# A nanobody against an anti-sigma factor antagonist

The target, an anti-sigma factor antagonist from Pseudomonadota: MSIIATTKNGVFIAMPDGRLDTNTSPEAEQLIMAAIENGENKIVIDFSKTDYISSSGLRVILKTAKVLKPKNGKAALCNTNKQIHEVLEISGFLGVLKSFDSLDEAMTFVNS

The starting nanobody: QVQLVESGGGLVQAGGSLRLSCAASGRTLDNYAMGWFRQAPGKEREIVGAISRSGGRTYYADSVRGRVTISRDYAQNTVYLQMNSLKPEDTAVYYCAALRTEYDVVPLFEDSYSYWGQGTQVTVSS

Predicted structure:
Amino acid sequence: MSIIATTKNGVFIAMPDGRLDTNTSPEAEQLIMAAIENGENKIVIDFSKTDYISSSGLRVILKTAKVLKPKNGKAALCNTNKQIHEVLEISGFLGVLKSFDSLDEAMTFVNS
Amino acid sequence: QVQLVESGGGLVQAGGSLRLSCAASGRTLDNYAMGWFRQAPGKEREIVGAISRSGGRTYYADSVRGRVTISRDYAQNTVYLQMNSLKPEDTAVYYCAALRTEYDVVPLFEDSYSYWGQGTQVTVSS
Repeated sequence: MSIIATTKNGVFIAMPDGRLDTNTSPEAEQLIMAAIENGENKIVIDFSKTDYISSSGLRVILKTAKVLKPKNGKAALCNTNKQIHEVLEISGFLGVLKSFDSLDEAMTFVNS
Repeated sequence: QVQLVESGGGLVQAGGSLRLSCAASGRTLDNYAMGWFRQAPGKEREIVGAISRSGGRTYYADSVRGRVTISRDYAQNTVYLQMNSLKPEDTAVYYCAALRTEYDVVPLFEDSYSYWGQGTQVTVSS
């Protein structure tokens, strides 16, 4: 299993394990899109177990933001390691979804 | 579908400058992030730099930082790569690439880009 998904306090939390790349991003996308289709509008992507992100992983972030926008949903990222954070910062993705140092901060943001 | 054509390549002495152009047709580039990539003989294609759809964000690879500038001309539907202080290791085929996006991001990975030009050769002699 390359992604763990759970719901806590009204927030759908997706936690990729290892890599969010060409091989694992389709599963992550499918899980997140299915949750949104079933009515979840508060999404956190938790990177605490994720050590690598590729262009495919960035596309999951973009799609999550795009699909939630017309639904007035909120999404956030959290627990990125240094390499992932730098990719997100340089590429401008921190302007697409906010990133927090902890899951609790991200959950507070999407519930606000 | 956008079509991209690079031009401006050629032979230049080390220390010299070149400006490459990437002219687009079929669609305006207003909704596209743009990248410049290069491929030297026997090497993988690598990013040189990228510019967001608004022009407000740019990225440059460490190997060229301080020596190149990417700019956009929306009226001419063209993206430029200005290269200064050229070195023999800059010898490569240079490609422009485009990604249609609603977000003002700069994609850093080759496989993020959907449309590619045919390339223009840059040769830097010592």

The site is mostly helical, with hydrophobic Leu62, Val87, Ile90 and Phe93 alongside polar Ser55, Ser91 and Lys66. The nanobody reaches it mainly through CDR3, with help from CDR2. Numbering is sequential along each chain, rather than Kabat or IMGT.

All structures and effects here come from prediction, and none has been confirmed by experiment. Each mutant changes the nanobody and is compared with the template, the best design so far.

## CDR3 and the helical face

The first mutant combines p.Tyr103Phe, p.Val106Ile and p.Ser112Arg. Tyr103 lies against target Leu62, Lys66 and Val96, Val106 pairs backbones with target Ser91, and Ser112 brushes target Ser55 and Arg59. Predicted affinity decreases sharply. No reliable pose emerges, though repulsion between the new arginine and target Arg59 is plausible.

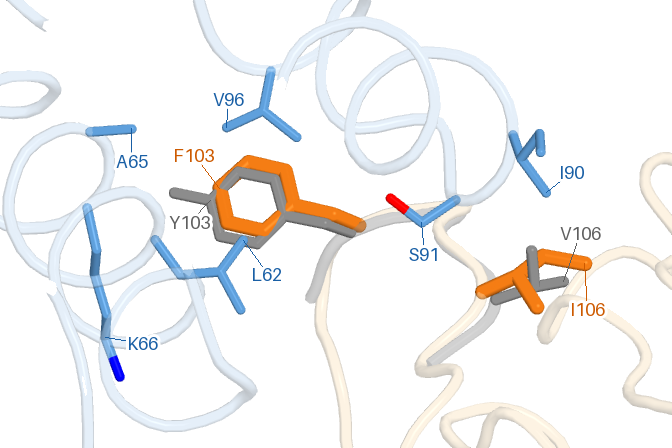
p.Tyr103Phe and p.Val106Ile overlaid on the template pose, with old side chains gray, new ones orange, and target residues including Leu62, Lys66 and Ser91 blue. Throughout, dashed lines are the polar contacts of just the one model drawn; only those that persist from model to model count as bonds in the text.

Next, p.Arg53Ile, p.Leu99Tyr and p.Ser114Asp change residues with no steady target contact. The mutant is far more likely to bind, by the model, and becomes the template. Tyr99 grazes target Leu62, and Val105 gains target Gly92, while Leu108 loses target Ser91. These small shifts hardly explain the gain, although removing positive charge may suit a site bearing arginine and lysine.

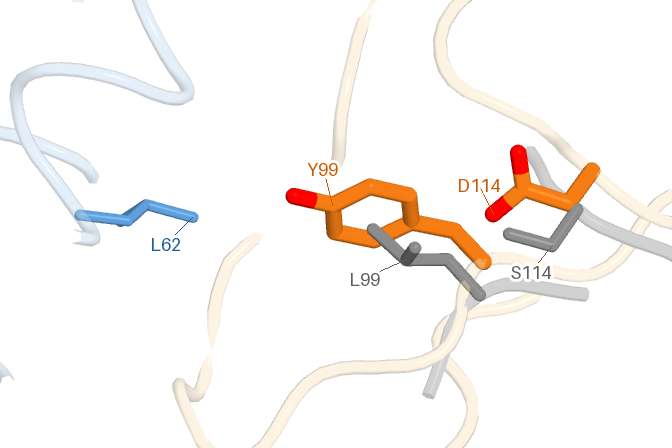
p.Leu99Tyr and p.Ser114Asp, with target Leu62.

Glu102 forms a salt bridge with target Lys66, Val105 rests on target Gly92 and Phe93, and Asp111 hydrogen-bonds to target Ser55. Introducing p.Glu102Tyr, p.Val105Leu and p.Asp111Tyr is computed to be strongly unfavorable. The model cannot place this mutant confidently, perhaps because it loses both carboxylates and adds bulk.

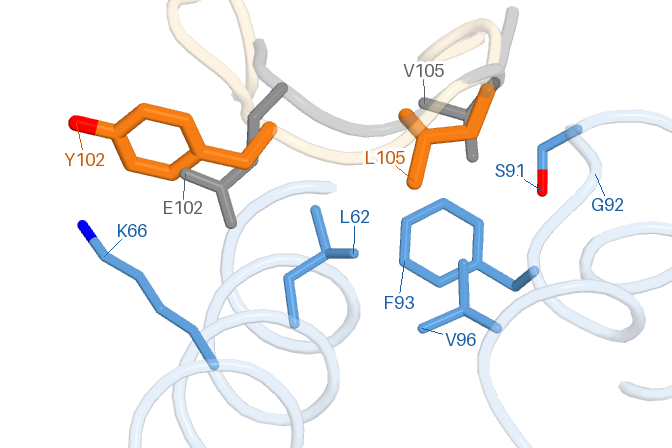
p.Val105Leu and p.Glu102Tyr, with target Lys66, Gly92 and Phe93.

p.Asp104Glu, p.Val106Ile and p.Pro107Gly alter the residue paired with target Ser91 and two neighbors that lack steady contacts. Predicted affinity increases, and all three are kept. Ile106 retains the backbone bond, and Glu104 skims target Ser91 and Gly92. Leu108 regains target Ser91 and Asp114 bridges to target Arg59, while Phe109 leaves target Ser54 and Leu58. Glycine's flexibility may let the loop resettle.

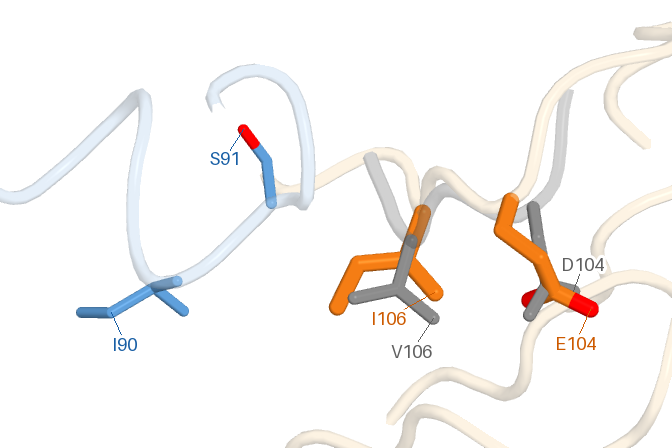
p.Val106Ile and p.Asp104Glu, with target Ile90 and Ser91.

## Around target Arg59 and Lys66

p.Tyr99Lys, p.Glu102Gln and p.Tyr113Phe replace Glu102, the partner of target Lys66, and two tyrosines that lightly touch target Arg59. The combination is expected to hurt. The nanobody shifts pose, leaving Gln102 faintly touching target Asn38 and the other two without steady contacts. Added positive charge probably suits this basic patch poorly.

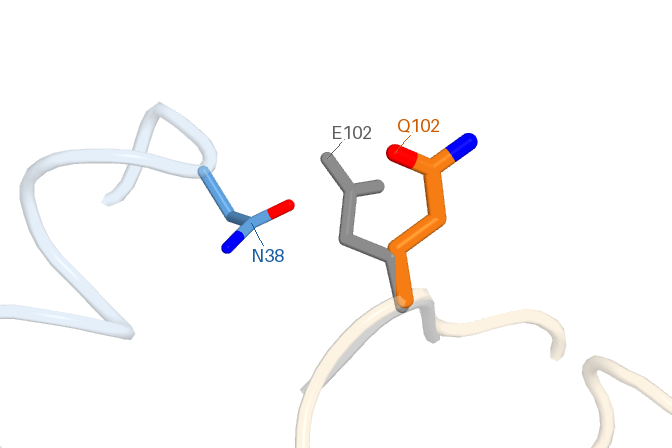
p.Glu102Gln beside target Asn38, with the template laid onto the mutant's pose.

Another mutant carries p.Thr101Leu, p.Asp111Asn and p.Tyr113Phe. The original residues graze target Leu62, bond to target Ser55 and brush target Arg59, respectively. Predicted affinity is much lower. Yet Asn111 keeps the hydrogen bond, Phe113 stays near Arg59, and Tyr99 settles against it, while Leu101 loses touch. The contacts explain little, so the lost negative charge may matter.

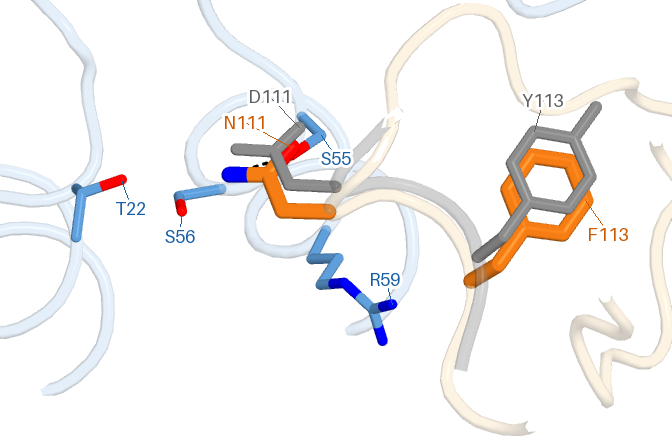
p.Asp111Asn and p.Tyr113Phe, with target Ser55 and Arg59.

Tyr99 skims target Arg59, Leu62 and Phe93, Glu102 pairs with target Lys66, and Ser112 bonds to target Arg59 through its backbone. With p.Tyr99Phe, p.Glu102Gln and p.Ser112Tyr, the nanobody is far less likely to bind, by the model. Tyr112 keeps its bond and packs against target Ser55, Leu58, Arg59 and Phe93, but Phe99 loses contact and Gln102 only brushes Lys66. Extra packing apparently cannot offset those losses.

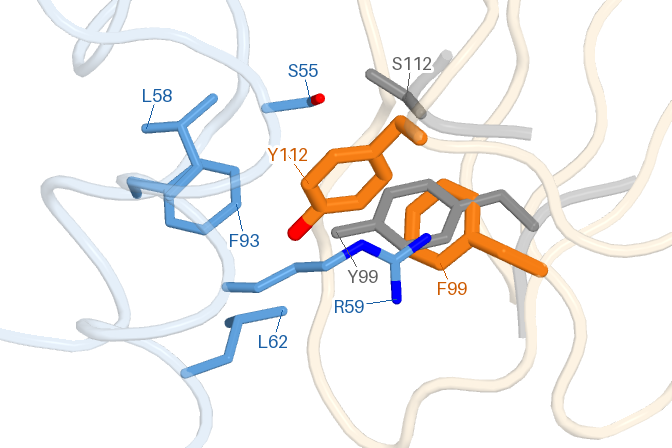
p.Ser112Tyr and p.Tyr99Phe, with target Leu58, Arg59, Leu62 and Phe93.

p.Glu102Asp, p.Tyr103Asn and p.Asp111Leu change both residues bonded to target Lys66 and the one bonded to target Ser55. Predicted affinity decreases steeply, with no dependable pose. Aspartate may be too short for the salt bridge, asparagine offers little hydrophobic cover, and leucine's side chain cannot hydrogen-bond.

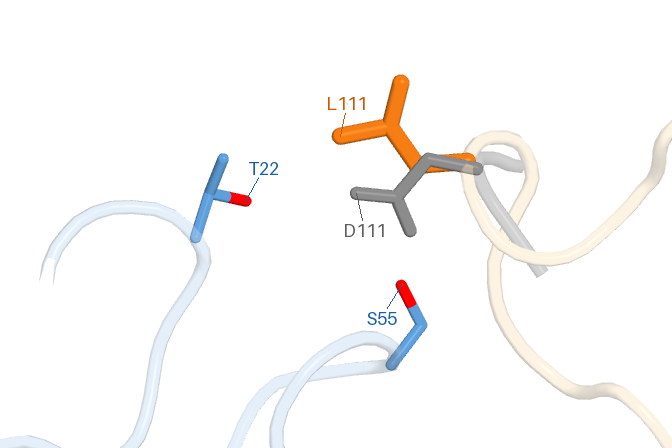
p.Asp111Leu overlaid on the template pose, with target Thr22 and Ser55.

p.Tyr99Ile, p.Ile106His and p.Asp114Glu affect the light contact with target Leu62, the pairing with target Ser91 and the salt bridge to target Arg59, respectively. They are expected to hurt badly. The model finds no convincing arrangement, and one possibility is that polar histidine fits poorly where valine and isoleucine sit.

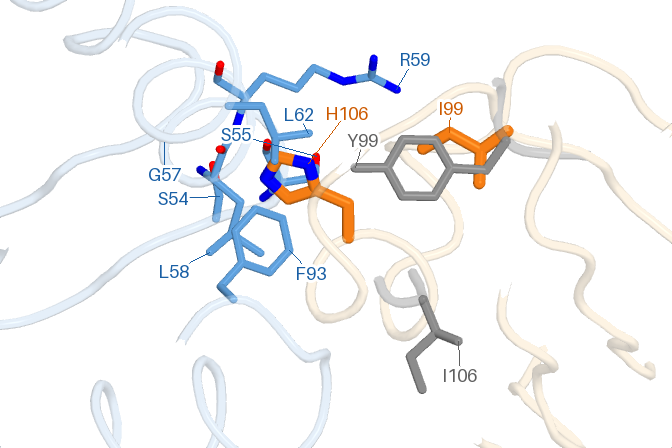
p.Ile106His and p.Tyr99Ile overlaid on the template pose, with target Leu58, Arg59, Leu62 and Phe93.

## CDR2 and the patch around target Leu62

CDR2's Arg57 bonds to the backbone of target Glu89, Tyr103 covers target Leu62 and Val96, and Ser112 bonds to target Arg59. The set p.Arg57Leu, p.Tyr103Arg and p.Ser112Asn is computed to be very unfavorable. The nanobody relocates: Arg103 bridges to target Glu40, Asn112 bonds to target Thr7, and Leu57 grazes target Ala5 and Leu31. The original site probably accommodates a charge at 103 poorly.

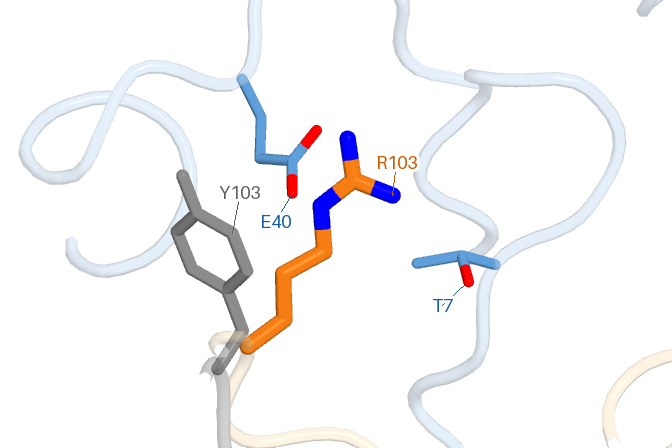
p.Tyr103Arg with target Thr7 and Glu40, the template laid onto the mutant's pose.

Now come p.Thr101Val, p.Tyr103Phe and p.Glu110Pro. Thr101 brushes target Leu62, Tyr103 packs there and bonds to the backbone of target Lys66, and Glu110 has no steady partner. Predicted affinity is higher, making this the template. Phe103 gives up the hydrogen bond but nestles against target Leu62, Ala65, Lys66 and Val96. Val101 still grazes Leu62, and Pro110, though out of contact, may stiffen the loop. Both Phe103 and Ile106 appeared in the first mutant, which casts suspicion on its Arg112, although the background differs.

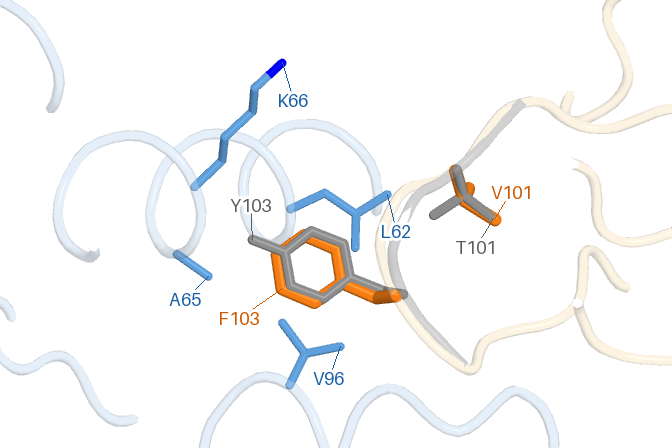
p.Tyr103Phe and p.Thr101Val, with target Leu62, Ala65, Lys66 and Val96.

## Target Ser55 and the stretch from Val87 to Phe93

p.Tyr99His, p.Val105Ala and p.Asp111Glu replace two residues touching target Phe93 and the partner of target Ser55. The mutant is much less likely to bind, by the model, and its placement is uncertain. Alanine may leave a gap over Phe93, while glutamate keeps the charge but may overreach Ser55.

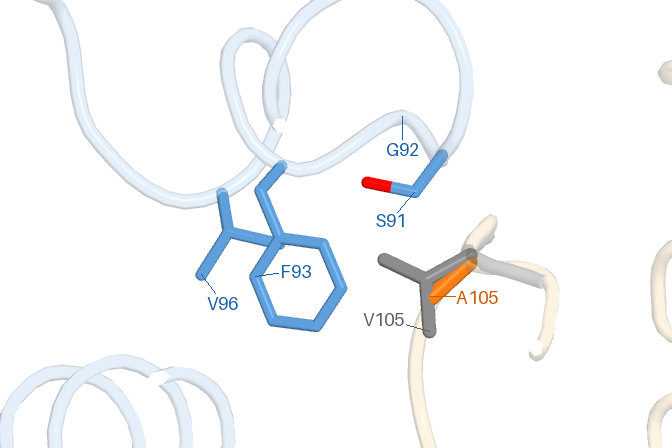
p.Val105Ala overlaid on the template pose, with target Gly92 and Phe93.

Glu104 skims target Ser91 and Gly92, Leu108 lies against target Val87, Ile90 and Ser91, and Phe109 also meets Val87. With p.Glu104Ile, p.Leu108Pro and p.Phe109Met, predicted affinity decreases greatly. No trustworthy pose results, possibly because proline distorts the loop and removes leucine's packing.

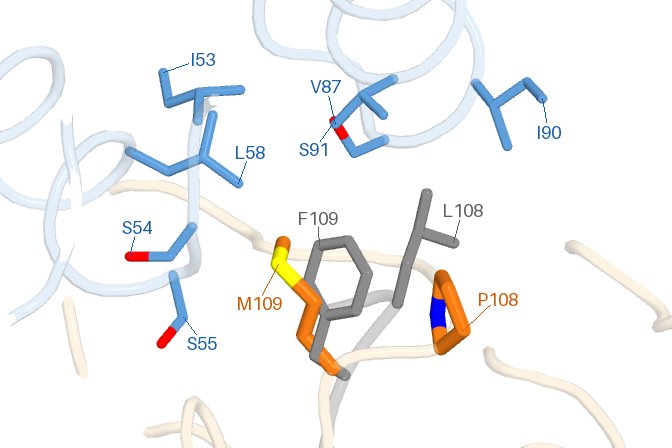
p.Phe109Met and p.Leu108Pro overlaid on the template pose, with target Val87, Ile90 and Ser91.

p.Val101Thr and p.Ile106Val restore the starting residues beside target Leu62 and Ser91, while p.Phe109Tyr adds a hydroxyl to the ring on target Val87. Together they are expected to hurt. Thr101 and Val106 preserve their predecessors' contacts, but Tyr109 only grazes Val87, suggesting that the hydroxyl disturbs a nonpolar contact.

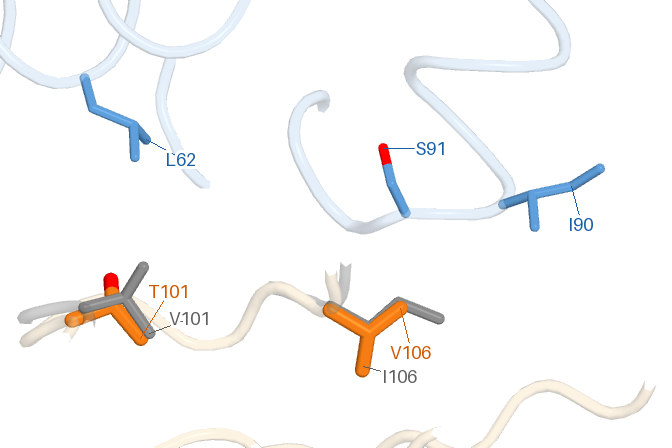
p.Ile106Val and p.Val101Thr, with target Leu62, Ile90 and Ser91.

p.Glu104Leu, p.Asp111Ser and p.Asp114Trp remove acids that brush target Ser91, bond to target Ser55 and now only skim target Arg59, respectively. Predicted affinity is far lower, and the pose is unresolved. Losing so much negative charge plausibly weakens attraction to the site's basic residues.

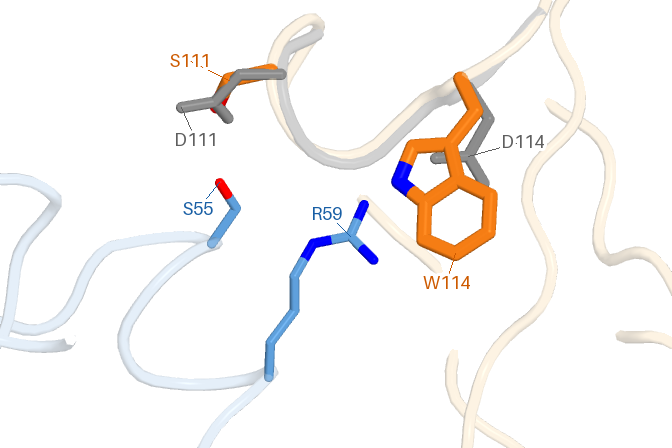
p.Asp111Ser and p.Asp114Trp overlaid on the template pose, with target Ser55 and Arg59.

p.Ile106Val, p.Gly107Leu and p.Phe109Tyr change the residue paired with target Ser91, a glycine without steady contacts, and the ring on target Val87. This is computed to be unfavorable. Val106 keeps its bond, Leu107 reaches target Phe93, Tyr109 moves to target Ser55 and Leu58, and Tyr99 gains target Arg59. However, Val105 loses target Gly92 and Leu108 loses target Val87 and Ile90, so the new packing seems to displace more useful contacts.

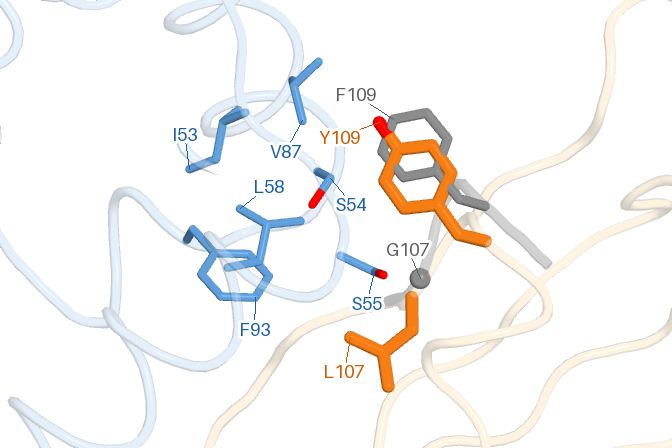
p.Phe109Tyr and p.Gly107Leu, with target Ser55, Leu58, Val87 and Phe93.

## The whole interface

The best design is the template that introduced Val101, Phe103 and Pro110: QVQLVESGGGLVQAGGSLRLSCAASGRTLDNYAMGWFRQAPGKEREIVGAISISGGRTYYADSVRGRVTISRDYAQNTVYLQMNSLKPEDTAVYYCAAYRVEFEVIGLFPDSYDYWGQGTQVTVSS

It also retains Ile53, Tyr99, Glu104, Ile106, Gly107 and Asp114. Its modelled interface is confident, and its predicted affinity is far higher than that of the starting nanobody.

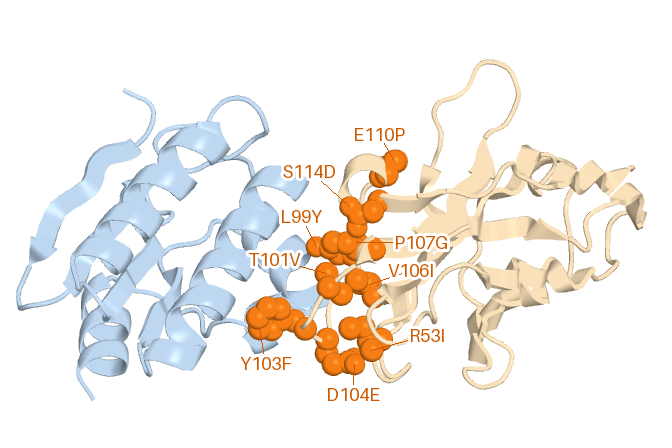
The final complex, with the target pale blue, the nanobody pale orange and the changed side chains as orange spheres.

Because mutations came in groups, individual preferences remain inferences. The predictions favor a hydrophobic CDR3 center: an aromatic ring at 103 on target Leu62 and Val96, valine at 105 on target Gly92 and Phe93, a branched aliphatic residue at 106 pairing backbones with target Ser91, and Leu108 and Phe109 on target Val87. In CDR2, Arg57 bonds to the backbone of target Glu89 and Tyr59 covers target Ile90.

Around that center, they favor glutamate at 102 for target Lys66, aspartate at 111 for target Ser55, and a small serine at 112 beside target Arg59. Every mutant replacing one of these, or the lightly touching Tyr99, fares worse in the model. The predictions argue against stripping these acids, adding positive charge near target Arg59, putting nonaromatic polar residues at 103, or adding bulk that pulls the loop off target Val87 and Ile90.